# Designing a minibinder against a Chitinibacter cupredoxin domain

A binder at this site faces a chemical problem: acidic side chains that are comfortable in water lie beside small hydrophobic groups and an exposed tyrosine. Covering such a surface means burying the nonpolar parts without leaving charges stranded. The target is a cupredoxin domain-containing protein from Chitinibacter, possibly just one domain of it, and the binder is a helical protein of 90 residues.

Target sequence: MLRAILLTLTTLIATTVVHAETTALTLTARANGFEPATLNAPAGKAIDLTVVNDSKAAVEFESKPLRQEKVIAPSKSIVIHLKPLAAGEYKFVNEYLEDKVRGVLVVK

Starting binder sequence: SKIEKMKKAAQEFPIDHPAYKKFRERLIKEYAGKVSPEDLSKFLDRFLGILQASDLSPEEALKKAVEKYGDKYKEAGEKLIEEIEKKLNQ

The predicted pose of the binder on its target:
Amino acid sequence: MLRAILLTLTTLIATTVVHAETTALTLTARANGFEPATLNAPAGKAIDLTVVNDSKAAVEFESKPLRQEKVIAPSKSIVIHLKPLAAGEYKFVNEYLEDKVRGVLVVK
Amino acid sequence: SKIEKMKKAAQEFPIDHPAYKKFRERLIKEYAGKVSPEDLSKFLDRFLGILQASDLSPEEALKKAVEKYGDKYKEAGEKLIEEIEKKLNQ
Repeated sequence: MLRAILLTLTTLIATTVVHAETTALTLTARANGFEPATLNAPAGKAIDLTVVNDSKAAVEFESKPLRQEKVIAPSKSIVIHLKPLAAGEYKFVNEYLEDKVRGVLVVK
Repeated sequence: SKIEKMKKAAQEFPIDHPAYKKFRERLIKEYAGKVSPEDLSKFLDRFLGILQASDLSPEEALKKAVEKYGDKYKEAGEKLIEEIEKKLNQ
């Protein structure tokens, strides 16, 4: 009695689930400035920007080039979801202290 | 100093405070034919934030805000300063 052992070679196609590439950044607003004053992000990737208000006053995160205008209550934080950006420099301020509290997002 | 007392009083009057929201509603109704409710609400919230954060006198801060945002906001800004001053005297 010949037993035919059929070896089924199951080709496991490893489908790599590509997670959408998102850069996570944290920006802290204080009475005397942003920390850091310069953020860096790669071009072509979405950005989750957490803005933390570490002060006793409200903060208005404002950037015309990012099209963002967000008010953050004292001691609160928000997450700003940015679409992928072209390479460039994207200035932002605390509108309430725009002469003193400024920063830039550098995208390369 | 008076500047520091006013700054502290503004910080005790944040944008989510019920008394501020009531004040804002009153001004929006008062100026409803002259300034859109959305524009006035935005100015008042922003100017309150400036008063909380800035080391300028309220009067100098208002002058700069009016120069930047428009003369139409001068009276509303003055009324916000007065409202904060009332809290300082209580």

All structures and binding effects here are computed rather than measured, and they may be mistaken. Each candidate makes its replacements in the best design so far and is compared with it.

## Helix 3 and the acidic patch

What does R to Y at position 46 do? Predicted affinity falls. In the starting design, the binder's R46 reaches from helix 3 to form salt bridges with the target's E60, E62 and E69, and lies against its E95 and Y96. Tyrosine has no positive charge to offer these glutamates, which probably explains why the candidate cannot be placed reliably on the target.

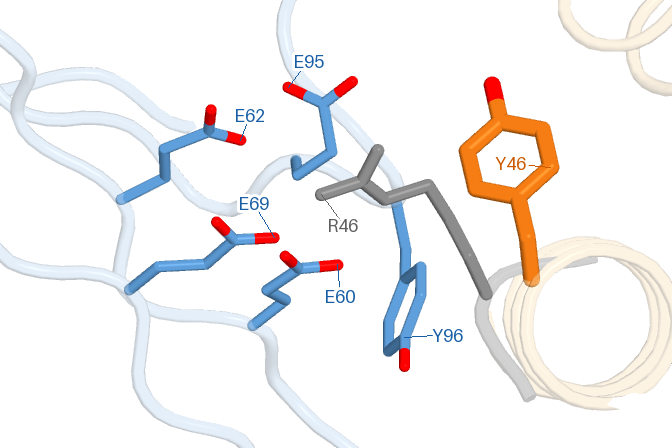
R to Y at binder position 46 near target E60, E62, E69, E95 and Y96, with the old side chain gray, the new one orange and target residues blue. In every panel, a dashed line is a polar contact in that particular model; some don't hold up in repeat predictions, and the text doesn't count them.

How do R to F at position 46, A to H at position 53 and S to D at position 54 fare together? Computed binding goes down sharply, and the docking becomes uncertain. Besides removing the arginine, this puts a ring where the binder's small A53 rested on target L97, and an acid where its S54 grazed the same leucine. Any of these could contribute.

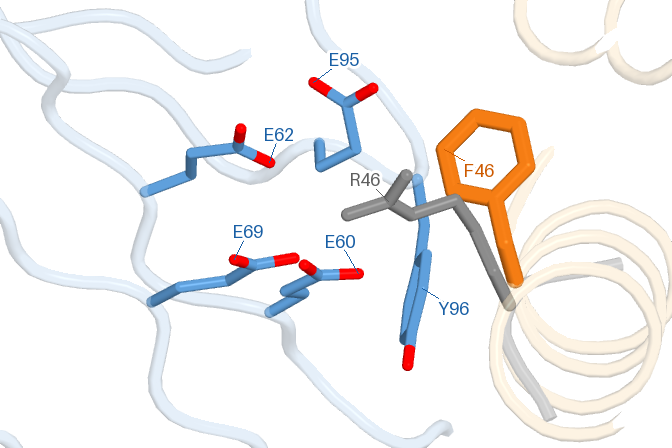
R to F at position 46, overlaid on the earlier pose, with target E60, E62, E69, E95 and Y96.

## Around the margins of the site

What about K to R at position 2, I to P at position 3 and D to K at position 45? The candidate scores far below the starting design. Binder K2 and I3, in helix 1, have no lasting contact with the target, and D45 only brushes target Y96. These contacts do not explain why no dependable pose emerges, though proline might disturb the helix.

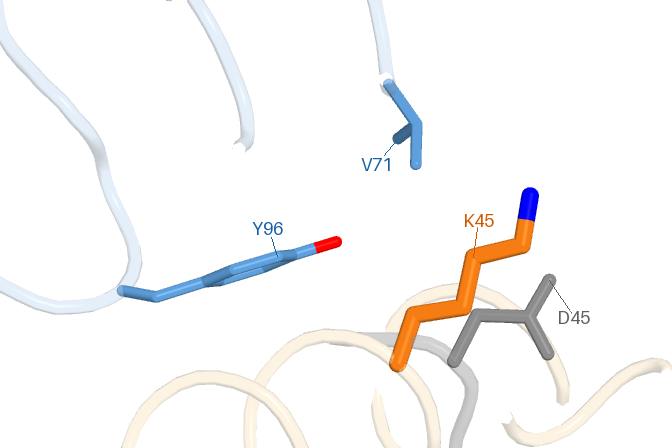
D to K at position 45, overlaid on the earlier pose, with target V71 and Y96.

Does K to M at position 64 make a difference? It is predicted to be very damaging, leaving the binder without a clear placement. Its K64, in helix 4, makes only glancing contact with target D99. Methionine is similar in length but neutral, so lost attraction to this acidic loop may matter more than the faint contact suggests.

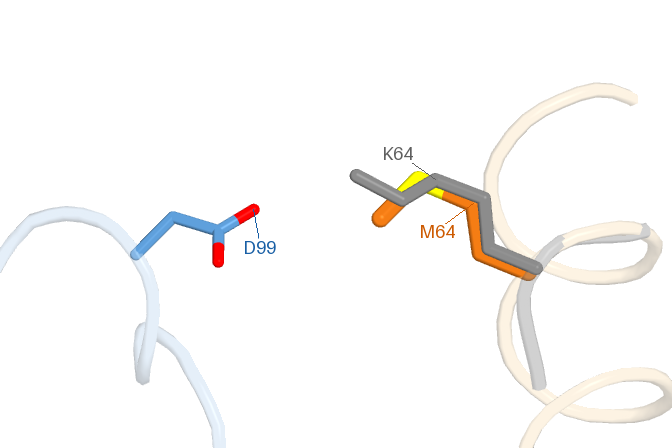
K to M at position 64, overlaid on the earlier pose, with target D99.

## Side chains facing the target's 95–99 loop

What follows from I to L at position 50? Predicted affinity falls, and the binding arrangement is in doubt. The binder's I50 sits against target Y96. Leucine is equally large and hydrophobic but branches farther from the backbone, which suggests that the tyrosine contact depends on shape too.

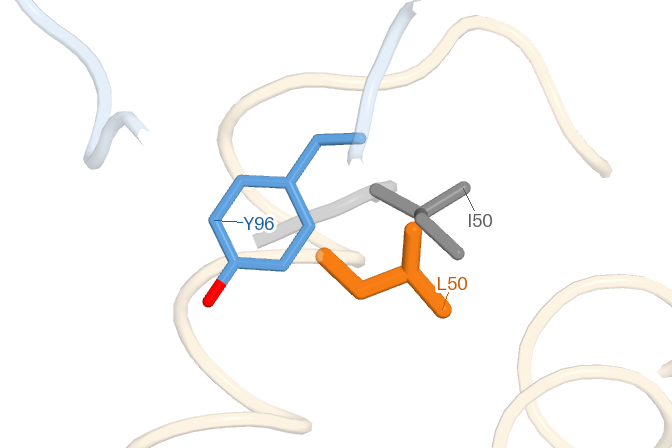
I to L at position 50, with target Y96.

And R to F at position 46, by itself? This is predicted to impair binding, with no settled pose. Phenylalanine could in principle lie against target Y96, but it cannot replace the arginine's salt bridges. The drop is smaller than when positions 53 and 54 change too, so that pair appears to add a cost.

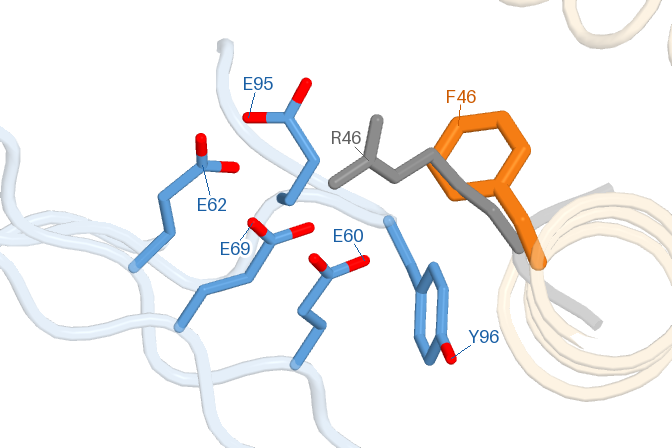
R to F at position 46, with target E60, E62, E69, E95 and Y96.

Where do Q to Y at position 11, I to V at position 50 and S to P at position 54 lead? Computed binding goes down steeply, and the model finds no convincing complex. A ring replaces the binder glutamine resting on target K56, the side chain against target Y96 shrinks, and proline constrains the binder loop beside target L97. Their effects cannot be separated.

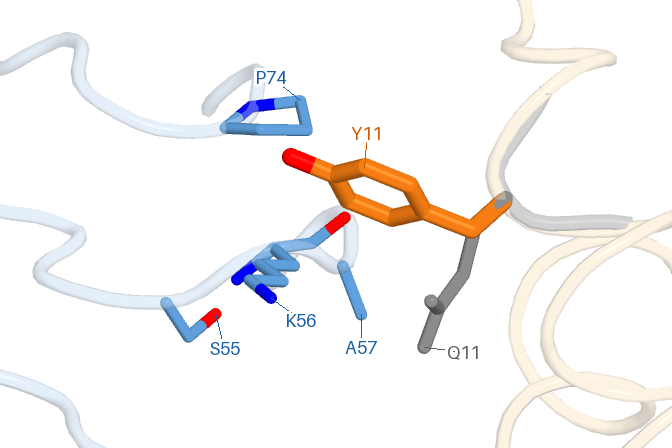
Q to Y at position 11, overlaid on the earlier pose, with target S55, K56, A57 and P74.

How does G to S at position 49 compare? It scores below the starting design and has no reliable placement. The binder's G49 just meets target Y96. Having no side chain, glycine may let helix 3 approach more closely than even serine allows.

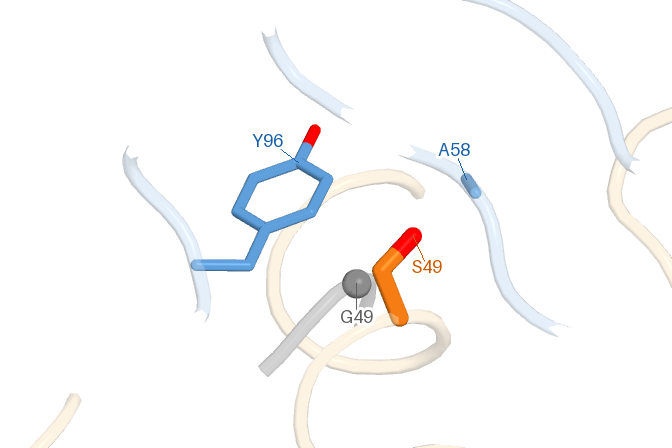
G to S at position 49, with target A58 and Y96.

What is the effect of Y to A at position 69? Predicted affinity falls. The binder's Y69, in helix 4, hydrogen-bonds to target E95, and alanine has neither the hydroxyl nor the reach for that. Losing this bond, or the ring's support within the binder, could explain why the pose becomes uncertain.

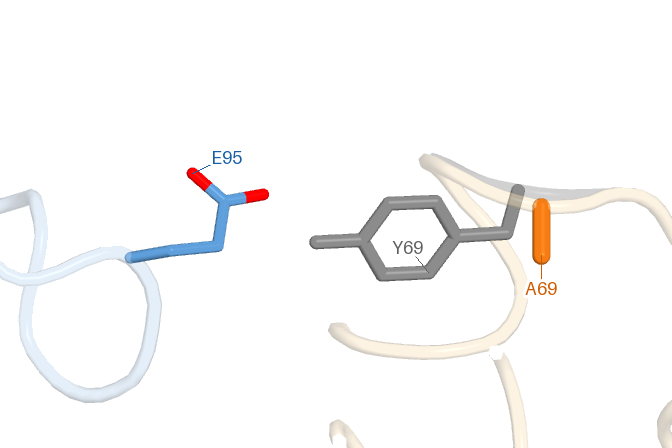
Y to A at position 69, overlaid on the earlier pose, with target E95.

How does R to L at position 46 turn out? Computed binding goes down, again without a trustworthy pose. Leucine, like tyrosine and phenylalanine, brings nonpolar bulk to where arginine paired with the target's glutamates. All three are disfavored on their own, which points to a need for positive charge.

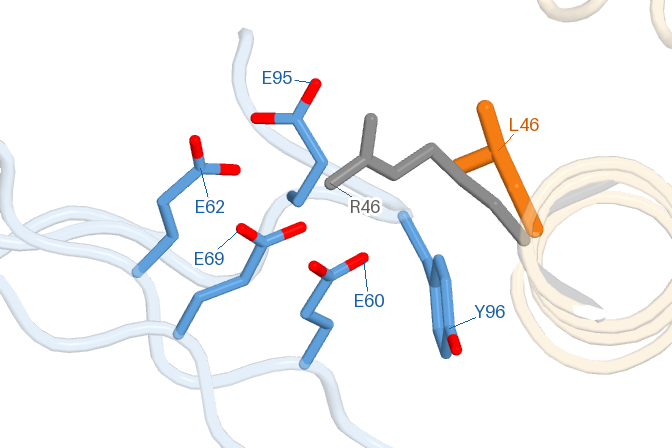
R to L at position 46, with target E60, E62, E69, E95 and Y96.

What comes of combining R to Y at position 46, G to I at position 49 and Y to R at position 69? The set is predicted to be severely damaging, and no pose stands out. It removes the binder's R46 salt bridges, adds bulk beside target Y96 and replaces the tyrosine bonded to target E95. The new arginine evidently does not compensate, and the starting design remains the best design so far.

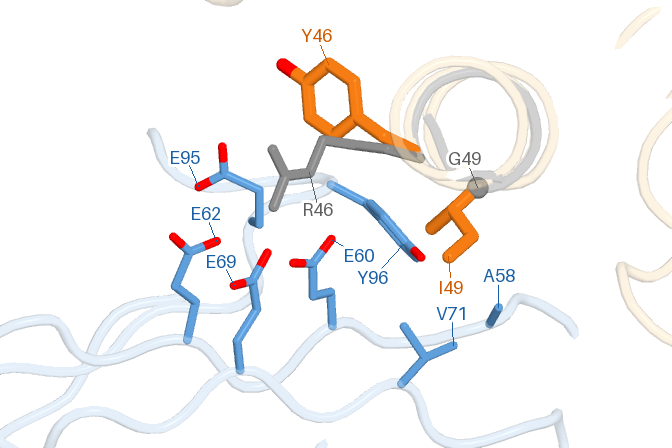
R to Y at position 46 and G to I at position 49, overlaid on the earlier pose, with target A58, E60, E62, E69, V71, E95 and Y96.

## Helix 3 and the loop after helix 1

What happens with F to V at position 47? Predicted affinity rises greatly, and this becomes the best design so far. Neither residue holds a contact with the target, yet the interface shifts. Binder I15 now lies against target A58 and V71, and binder D16 against target A73. Meanwhile, binder K42 loses its salt bridge to target E69, and R46 loses those to E60 and E69.

A plausible reading is that the smaller side chain lets the binder's helices settle differently, bringing the loop onto a hydrophobic patch. A design can evidently give up salt bridges and still gain in predicted binding.

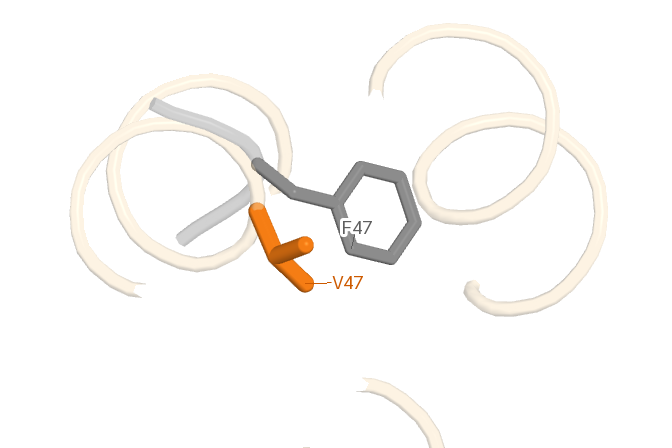
F to V at position 47, with no target residue near enough to draw.

What of I to A at position 15, R to V at position 46 and Q to Y at position 52? Together they are predicted to impair binding heavily, leaving the docking unresolved. Binder I15 covered target A58, V71 and A73, while R46 paired with target E95 and leaned on Y96. Binder Q52 rested on target A57 and hydrogen-bonded to the backbone of A58. Three attachment points change at once, so none can be singled out.

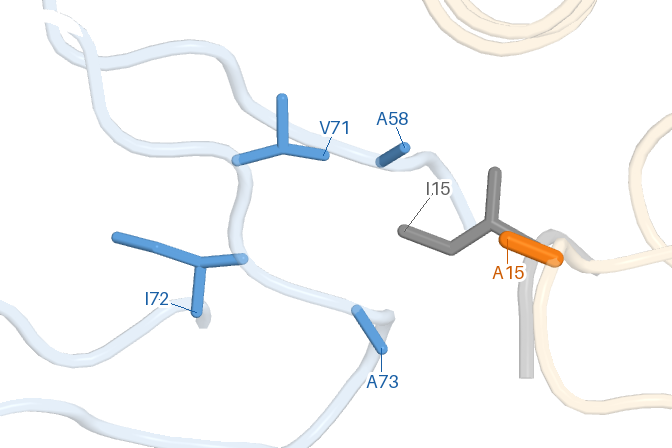
I to A at position 15, overlaid on the earlier pose, with target A58, V71, I72 and A73.

Does H to G at position 17 matter? Computed binding goes up substantially, and the replacement is kept alongside V47. This binder loop position makes no sustained target contact before or after, and nearby P14 loses its contact with target P74. The contacts do not account for the gain. Glycine may let the loop adopt a backbone shape that suits the site.

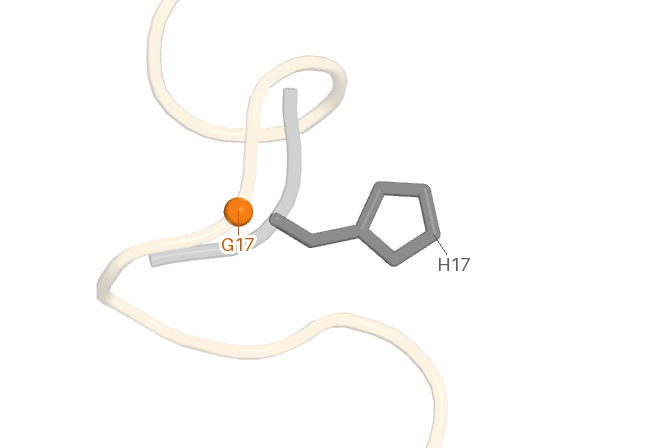
H to G at position 17, with no target residue near enough to draw.

How do I to V at position 15, D to N at position 45 and A to G at position 53 perform? The combination is predicted to be advantageous, and all three are carried forward. Binder V15 covers the same target A58, V71 and A73 as isoleucine did. Binder N45 lightly touches target V71 as well as Y96, and G53 only skims target A57 and L97, where alanine sat firmly against L97. Removing a negative charge near an acidic surface could help, but no replacement here earns the credit alone.

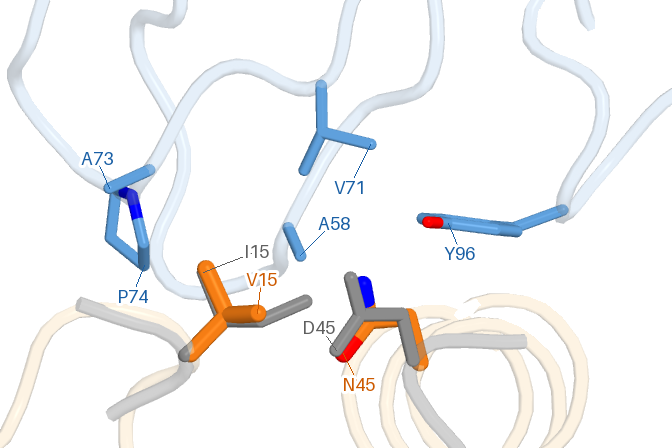
I to V at position 15 and D to N at position 45, with target A58, V71, A73, P74 and Y96.

What results from D to N at position 16, Y to F at position 20 and G to A at position 53? This scores far below the best design so far. Binder N16 still meets target A73, position 20 in helix 2 still has no steady target contact, and A53 restores packing against target L97. Elsewhere, binder V15 loses target V71, and R46 loses a hydrogen bond to the backbone of target E95. The salt bridge from binder K42 to target E69, which had returned, also disappears. These scattered losses suggest a shift in seating, though its cause is not isolated.

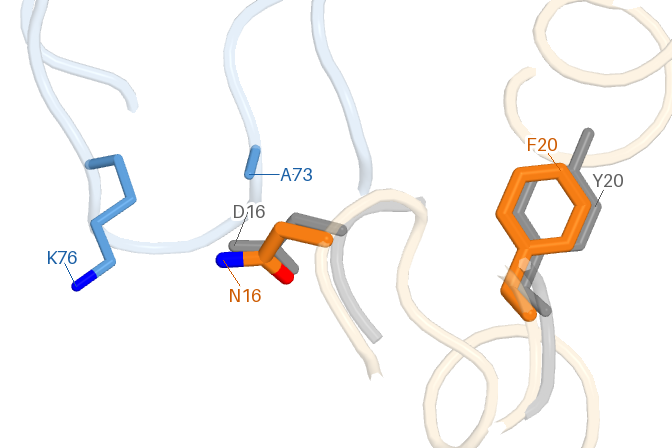
D to N at position 16 and Y to F at position 20, with target A73 and K76.

## Along the binding face of helix 3

What do Q to A at position 11, R to Y at position 46 and G to E at position 53 bring? Predicted affinity falls a long way, and the binder has no well-defined placement. Its Q11 had rested on target K56, while R46 held both the side chain and backbone of target E95 and lay against Y96. Glutamate at position 53 also adds size and charge beside target A57 and L97. The outcome fits the earlier results at position 46, but all three may contribute.

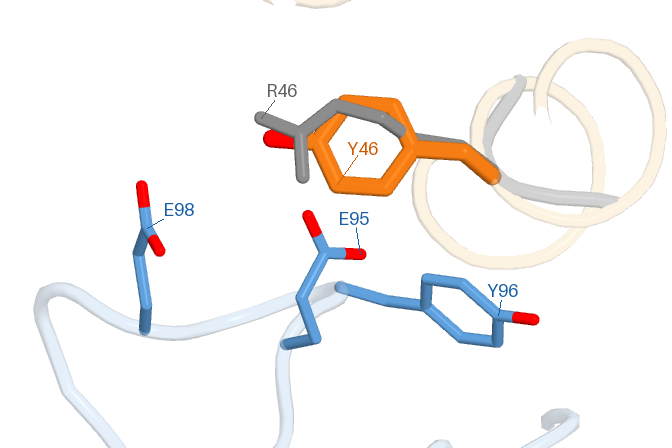
R to Y at position 46, overlaid on the earlier pose, with target E95, Y96 and E98.

What does I to E at position 50 change? Computed binding goes down, and the replacement is not kept. Binder I50 lay against target Y96, whereas glutamate hardly reaches it. Binder R46 gains a salt bridge with target E98, apparently too little to compensate. Together with the leucine result, this suggests that both the nonpolar surface and the shape of isoleucine suit the tyrosine.

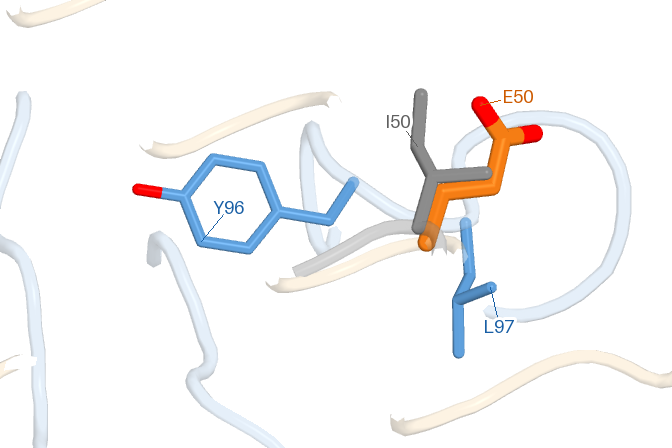
I to E at position 50, with target Y96 and L97.

## What this target wants from a binder

The best design overall carries I to V at position 15, H to G at position 17, D to N at position 45, F to V at position 47 and A to G at position 53. It scores far above the starting design, and its interface is predicted with confidence.

Final binder sequence: SKIEKMKKAAQEFPVDGPAYKKFRERLIKEYAGKVSPEDLSKFLNRVLGILQGSDLSPEEALKKAVEKYGDKYKEAGEKLIEEIEKKLNQ

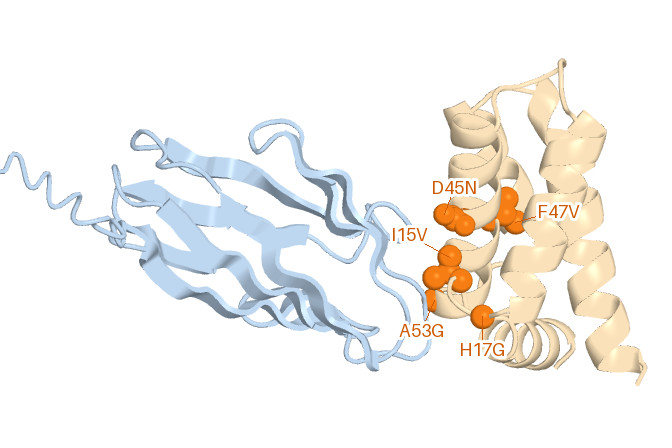
The whole final complex, with the target pale blue, the binder pale orange and side chains that differ from the start as orange spheres.

The predictions favor positive side chains facing the target's acids. Binder R46 engages target E95 and Y96, K42 pairs with target E69, K64 with target D99, and K68 with target E62 and E95. Single replacements support keeping the charge at positions 46 and 64, while the case for 42 and 68 rests on contacts alone.

They also favor close nonpolar fits: binder I50 against target Y96, and a branched hydrophobic residue at binder position 15 over target A58, V71 and A73. Around these, binder P14 meets target P74, D16 meets A73 and Q11 meets K56, while the amide of binder Q52 hydrogen-bonds to the backbone of target A58.

The predictions argue against neutral bulk at position 46, leucine or an acid at 50, a side chain at 49, and trimming the binder's Y69 to alanine. The largest computed gains come from smaller residues at positions 47 and 17, neither in steady contact with the target, so the positions behind the interface deserve as much attention as those on it.